Scientist: One arginine on the target, a Streptomyces chorismate mutase, meets both helices at the interface of our 66-residue minibinder.

The target sequence is MSTETARTTPRPATPGTGEDGESGDATAGATAAARSRIDELDGRIIALVQERRTVSAGIQRARVEAGGRRVELAREMEILDRYRGELGRPGTQLAMTLLALCRGQL

The starting binder is QSEEEEEEERYKREQKELAKEYFALVLAANGGEFTPEMEEFFRKLLEMLKEEGVDVSLEELIKAAQ

The two are predicted to dock like this:
């Protein structure tokens, strides 16, 4: 099986045979690259959230098997404090959503 | 009213609804029992939310979960 060598070298710049709007074209290209980067980041964020749900479910199962402890609310307050500290009040909203998501029907 | 004021009121409303949902989930995970530990936790959370401009009471959370 042939392994294709990665072609990561940038393409040469196109010869200037086009329009005078090259600065507009460069801005549009930079915006498109940024949007592609955002899509990649969102994929990683979603994957991390799903992993968090799995880890949380495992912790809950282990806790029940070891002694049936109820919810550990001191830990959840620490998580809320951390998110608010790093992200402000949108961070509080995000943390509550994550805690609800990881506690609910997982 | 300005668009910023409308967005702020929507944010506060959404935050209140999220707090009610979170409370109901914690209560259910606790077998429907509202314990002193839960009360302490939610009073702290509501204090945090109040500092952020979201005013919802523990009584409102309890009522919403009934």
């Amino acid at each position: 099986m042939s392994t294709e060598t990665a072609r990561t070298t940038p393409r040469p710049a196109t010869p200037g045979t086009g329009e005078d709007g090259e600065s507009g074209d460069a801005t549009a290209g930079a915006t498109a690259a940024a949007r592609s980067r955002i899509d990649e980041l969102d994929g990683r964020i979603i994957a991390l959230v799903q992993e968090r749900r799995t880890v949380s479910a495992g912790i809950q199962r282990a806790r029940v098997e070891a002694g049936g402890r109820r919810v550990e609310l001191a830990r959840e307050m620490e998580i809320l404090d951390r998110y608010r500290g790093e992200l402000g009040r949108p961070g509080t909203q995000l943390a509550m959503t994550l805690l609800a998501l990881c506690r609910g029907q997982l | 009213q300005s668009e910023e004021e409308e967005e702020e009121e929507r944010y506060k409303r959404e935050q209140k609804e999220l707090a009610k949902e979170y409370f109901a989930l914690v209560l259910a995970a606790n077998g429907g029992e509202f314990t002193p530990e839960m009360e302490e936790f939610f009073r702290k959370l509501l204090e945090m939310l109040k500092e952020e401009g979201v005013d919802v009471s523990l009584e409102e959370l309890i009522k919403a979960a009934q």

How do they fit together?

Colleague: All structures and outcomes here are computed, and none of these binders has been made or assayed. That arginine is the target's Arg89, which meets the binder's Glu8, Tyr11 and Glu52. The binder's first helix runs past target Gln93, Met96 and Arg103, while its second covers Leu73, Met77, Leu80 and Arg84.

Scientist: What does L18F/E33L do to the binder?

Colleague: Leu18, in the first helix, rests against target Gln93 and Met96, while Glu33, in a loop, has no steady partner. The modelled interface deteriorates sharply. Phe18 additionally reaches target Thr97, but binder Leu25, Val26 and Leu45 each lose a contact.

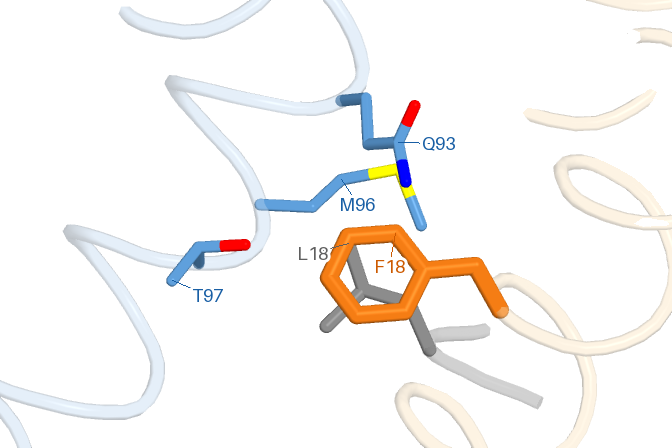
L18F beside Gln93, Met96 and Thr97, with the old side chain gray, the new one orange and target residues blue. Throughout, dashed lines are the polar contacts of just the one model drawn; the text counts only contacts that most of the models share.

Scientist: And L18F alone, replacing that same leucine?

Colleague: It too comes out far behind in the prediction, so the loop change is not needed for the damage. Phe18 touches target Gln93 and Thr97, and the same contacts vanish elsewhere. The ring may be too bulky to let the helices settle.

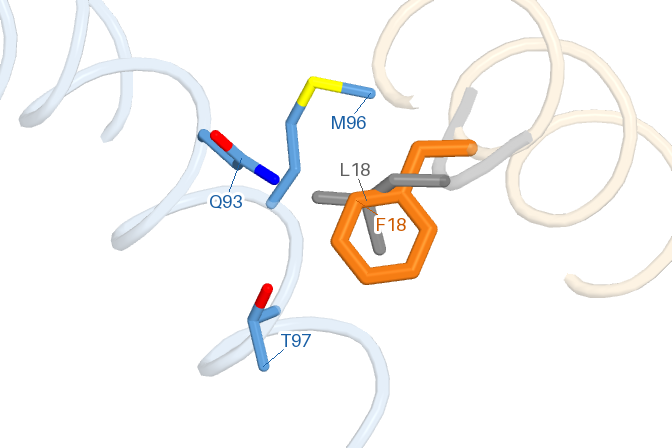
L18F alone, near target Gln93, Met96 and Thr97.

Scientist: What about L18E/L45F?

Colleague: Besides Leu18, this replaces Leu45, which lies in the second helix against target Leu80 and Met96. The mutant is expected to be a weaker binder. Phe45 keeps both partners, while Glu18 hydrogen-bonds to Gln93 but leaves Met96. Losing nonpolar cover there may matter, though neither change is isolated.

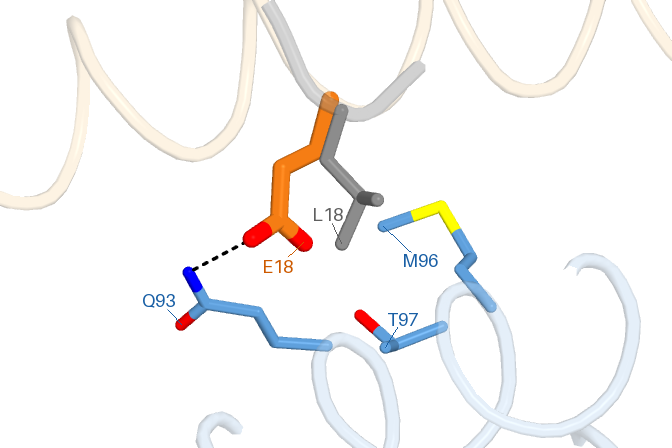
L18E with target Gln93, Met96 and Thr97.

Scientist: How does Q15Y/A19F fare?

Colleague: In the first helix, Gln15 touches target Gln93 and Met96, and Ala19 only grazes Met96. The pair is predicted to diminish binding. Both rings find contacts, with Tyr15 extending to Arg89 and Thr92, but binder Tyr11 loses its hydrogen bond to Arg89's backbone and Leu18 leaves Met96. Perhaps the rings crowd their neighbours.

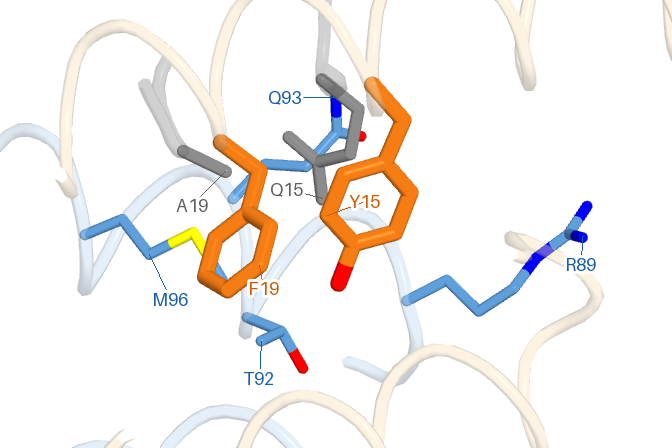
Q15Y/A19F facing target Arg89, Thr92, Gln93 and Met96.

Scientist: And E8Y/E37V?

Colleague: Glu8 forms a salt bridge with target Arg89, and Glu37, in the second helix, leans on Leu73. This mutant falls far behind in the prediction and adopts a different pose. Tyr8 has no steady partner, and Val37 now brushes Gln93 and Met96. One or both glutamates may help orient the binder.

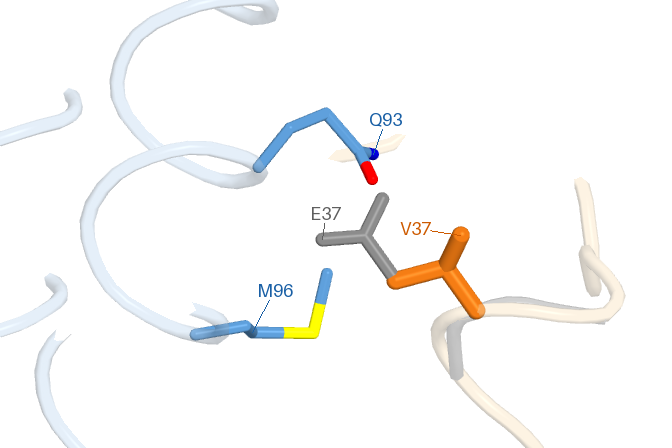
E37V near target Gln93 and Met96, with the old binder laid onto the new pose.

Scientist: What happens with E51M?

Colleague: Glu51, in the second helix, pairs its charge with target Arg84. Replacing it is predicted to be harmful. Met51 makes no lasting contact, plausibly because a nonpolar chain offers little to the arginine's charged tip.

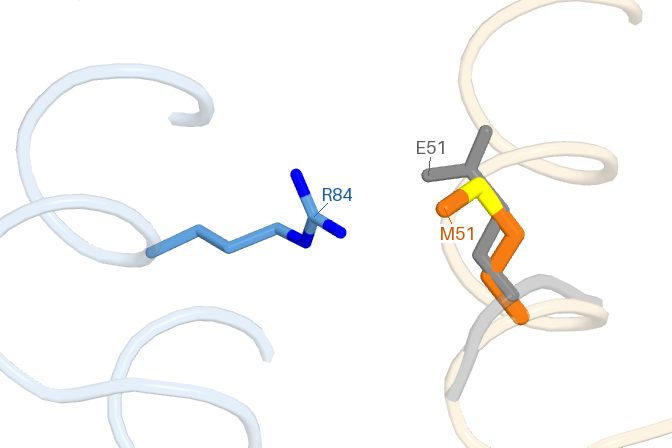
E51M next to target Arg84.

Scientist: And F41S?

Colleague: Phe41, also in the second helix, nestles among target Leu73, Glu76, Met77 and Leu80. The modelled interface deteriorates. Ser41 retains only Leu73 and Met77, and other binder residues gain contacts with that pair. Serine is probably too small and polar for this largely greasy patch.

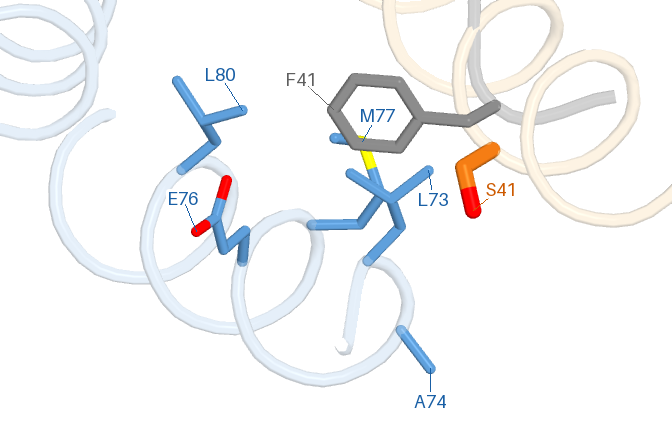
F41S among target Leu73, Glu76, Met77 and Leu80.

Scientist: What about L25S/M38I?

Colleague: Leu25, in the first helix, sits against target Ala100, and Met38, in the second, skims Leu73. This mutant comes out ahead of the starting design in the prediction and becomes the current lead, so both changes carry forward. Ser25 hydrogen-bonds to target Arg103, while Ile38 still only skims Leu73. The new bond may outweigh the contacts lost elsewhere, including Tyr11's hydrogen bond, but neither change can be credited alone.

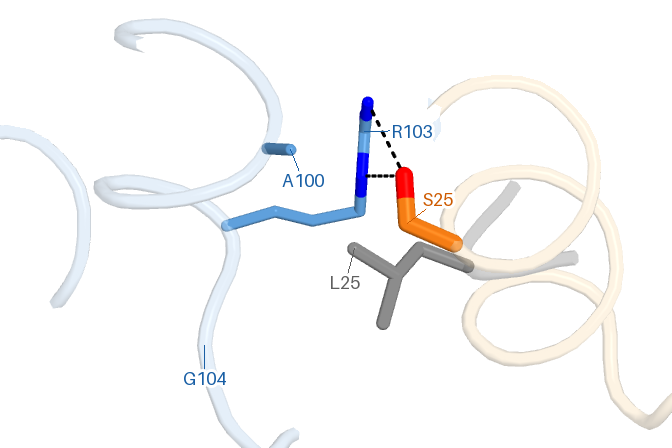
L25S with target Ala100, Arg103 and Gly104.

Scientist: On that background, what does Y11F do?

Colleague: Tyr11 here lies against target Arg89 and Gln93. Removing its hydroxyl is predicted to be harmless, with no gain, so the current lead stays. Phe11 keeps both contacts, suggesting that the ring suffices.

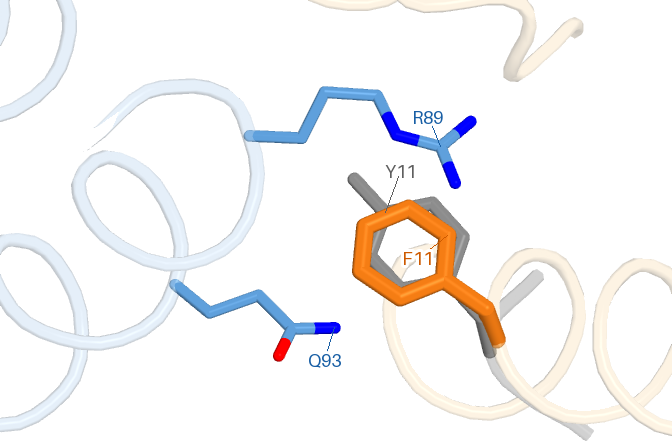
Y11F against target Arg89 and Gln93.

Scientist: And E52Q?

Colleague: Glu52, in the second helix, has a salt bridge with target Arg84, a backbone hydrogen bond with Arg89 and a hydrogen bond to Thr92. Predicted binding is about the same, and the change is not kept. Gln52 preserves both hydrogen bonds, although neither it nor binder Glu51 now forms a salt bridge with Arg84. Hydrogen bonding may matter more here than negative charge.

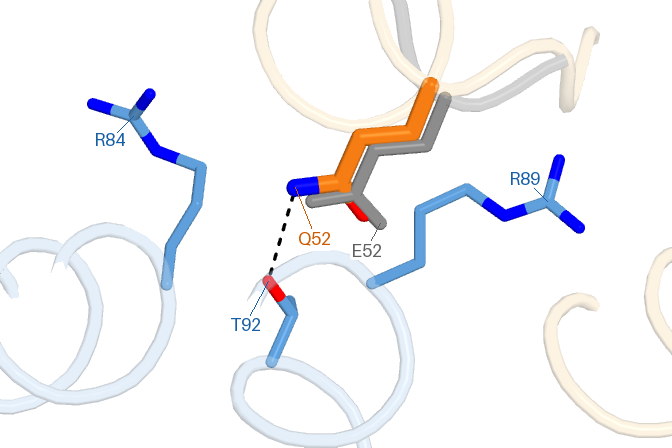
E52Q with target Arg84, Arg89 and Thr92.

Scientist: What about E52K?

Colleague: It replaces the same glutamate between the target's arginines, and the result is expected to be a much weaker binder. Lys52 only touches Arg89, without the hydrogen bonds, and binder Glu8 loses its salt bridge. Repulsion between positive charges is a likely cause.

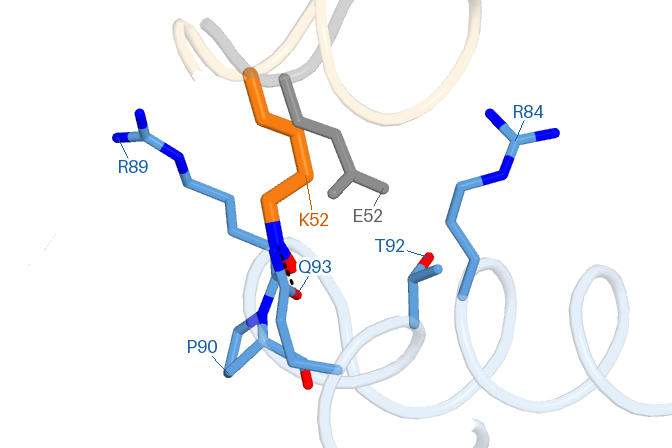
E52K near target Arg84, Arg89 and Thr92.

Scientist: How does E14L/Q15R compare?

Colleague: Glu14 hardly reaches target Gln93, while Gln15 rests on it. The modelled interface deteriorates greatly. Leu14 has no steady partner and Arg15 stays on Gln93, but binder Glu8 and Tyr11 both let go of Arg89. Shifting the local charge toward positive may repel that arginine, though either change could contribute.

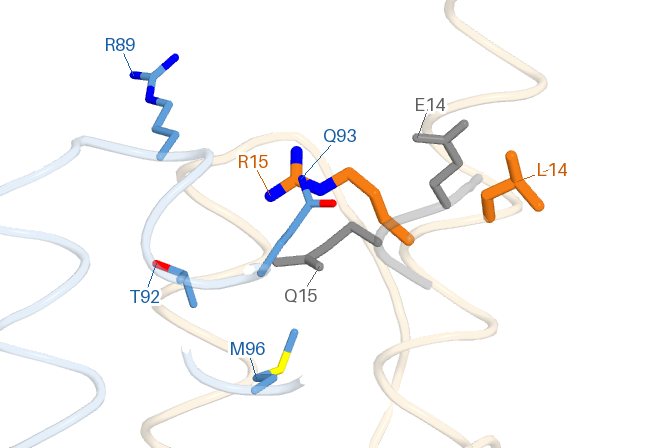
E14L/Q15R facing target Arg89, Thr92, Gln93 and Met96.

Scientist: And Y22Q/E52K?

Colleague: Tyr22, in the first helix, hydrogen-bonds to target Glu76 and covers Met96 and Leu99, while Glu52 holds Arg84, Arg89 and Thr92. The pair is predicted to be very harmful, and no reliable pose emerges to explain why. E52K does great damage alone, so the effect of Y22Q is unclear.

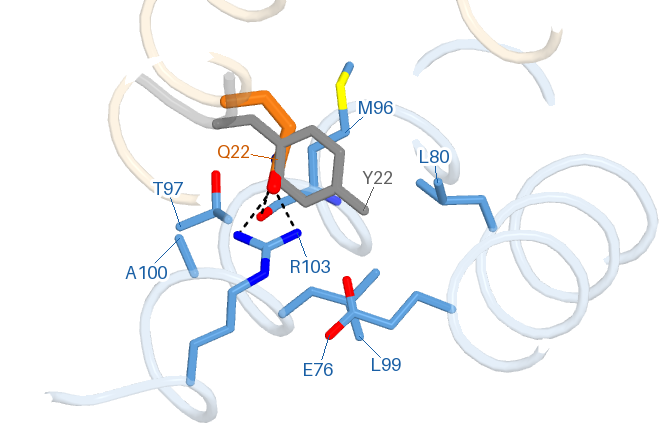
Y22Q with target Glu76, Leu80, Met96 and Leu99.

Scientist: What about F41I/E52L?

Colleague: Phe41 covers the target's patch around Met77, and Glu52 makes those same polar links. This mutant lands far behind in the prediction, again without a trustworthy pose. Leucine's side chain cannot hydrogen-bond and isoleucine lacks the broad ring, but either explanation is conjecture.

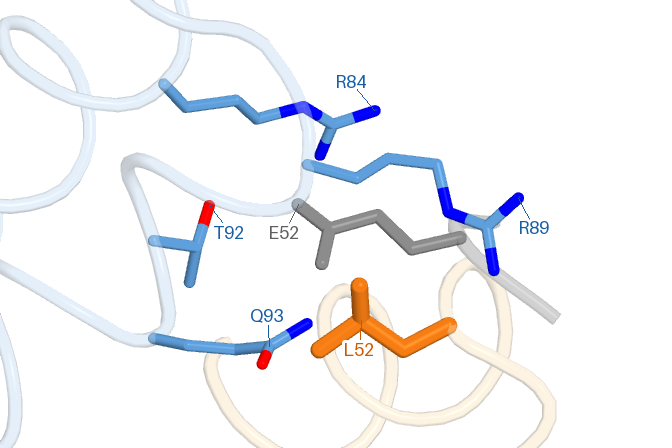
E52L beside target Arg84, Arg89 and Thr92.

Scientist: And Q15T?

Colleague: Gln15 touches target Gln93 without a hydrogen bond. The change is predicted to boost binding and joins the current lead. Thr15 hydrogen-bonds to Gln93, while binder Leu45 regains Leu80 and Leu18 leaves Met96. A short side chain probably places its hydroxyl well without crowding the helix's other contacts.

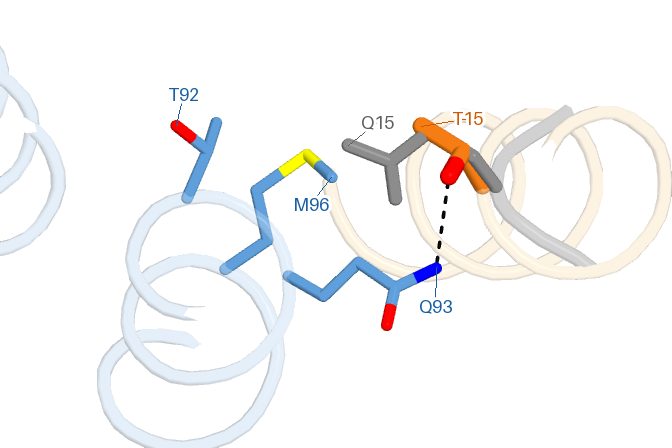
Q15T with target Thr92, Gln93 and Met96.

Scientist: What does Y11F do with Thr15 present?

Colleague: Tyr11 now hydrogen-bonds to the backbone of target Arg89 again, besides touching Arg89 and Gln93. The prediction is essentially level, and tyrosine stays. Phe11 loses that bond but keeps the packing, so the hydroxyl again seems dispensable.

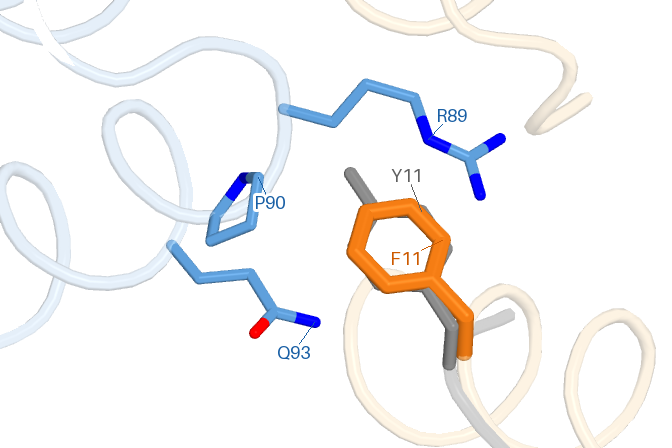
Y11F near target Arg89, Pro90 and Gln93.

Scientist: And Y11F/E52Q together?

Colleague: Both original residues hydrogen-bond with target Arg89, and Glu52 also engages Arg84 and Thr92. The combination is predicted to be harmless, but does not displace the current lead. Tyr11's hydrogen bond and the Arg84 salt bridges go, yet the ring's packing and Gln52's hydrogen bonds apparently suffice.

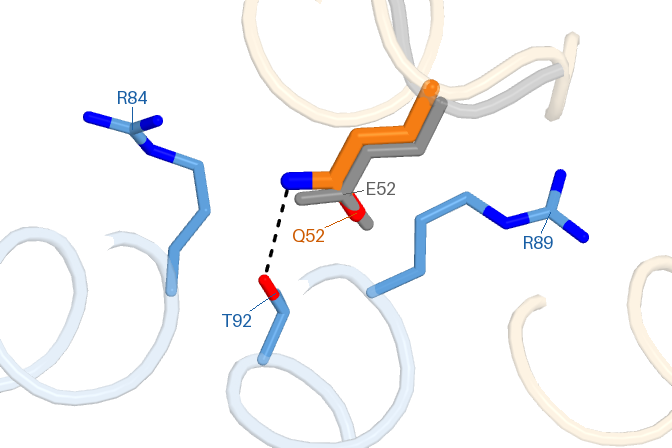
E52Q, from Y11F/E52Q, beside target Arg84, Arg89 and Thr92.

Scientist: What about F41Y?

Colleague: Phe41 still meets target Leu73, Glu76, Met77 and Leu80. The modelled interface neither improves nor deteriorates appreciably, and phenylalanine stays. Tyr41 keeps just Leu73 and Met77, as serine does, so those contacts don't explain their different outcomes. Aromatic bulk may be what counts.

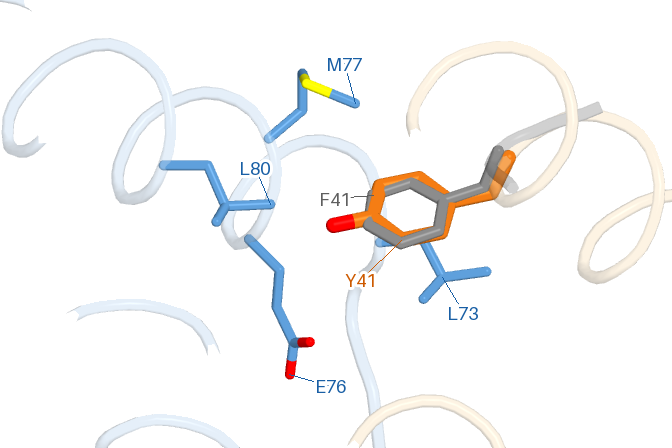
F41Y among target Leu73, Glu76, Met77 and Leu80.

Scientist: Which design is best overall?

Colleague: L25S/M38I/Q15T has a confidently modelled interface and is expected to be a stronger binder than the start.

Its sequence is QSEEEEEEERYKRETKELAKEYFASVLAANGGEFTPEIEEFFRKLLEMLKEEGVDVSLEELIKAAQ

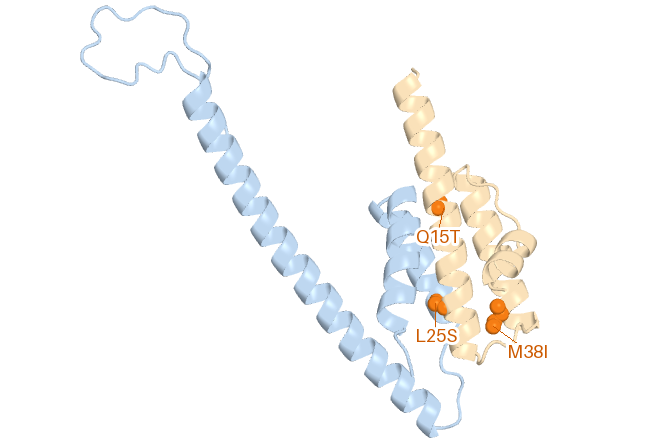
The whole final complex, with the target pale blue, the binder pale orange and side chains that differ from the start as orange spheres.

Scientist: So what does this target want from a binder?

Colleague: The predictions favor a nonpolar centre with polar partners around it. In the centre, that means an aromatic ring at binder position 41 over target Leu73 and Met77, with Tyr22 and Leu45 retained against Leu80 and Met96, although neither is varied alone. Along the first helix, they favor either tyrosine or phenylalanine at 11, leucine at 18, and small hydroxyl side chains: Thr15 for target Gln93 and, alongside Ile38, Ser25 for target Arg103.

Facing the target's other arginines, they favor keeping glutamates at 8, 37 and 51, with glutamate or glutamine at 52 to hydrogen-bond to Thr92. They argue against bulky rings around positions 15, 18 and 19, a small polar residue at 41, and added positive charge near target Arg84 and Arg89.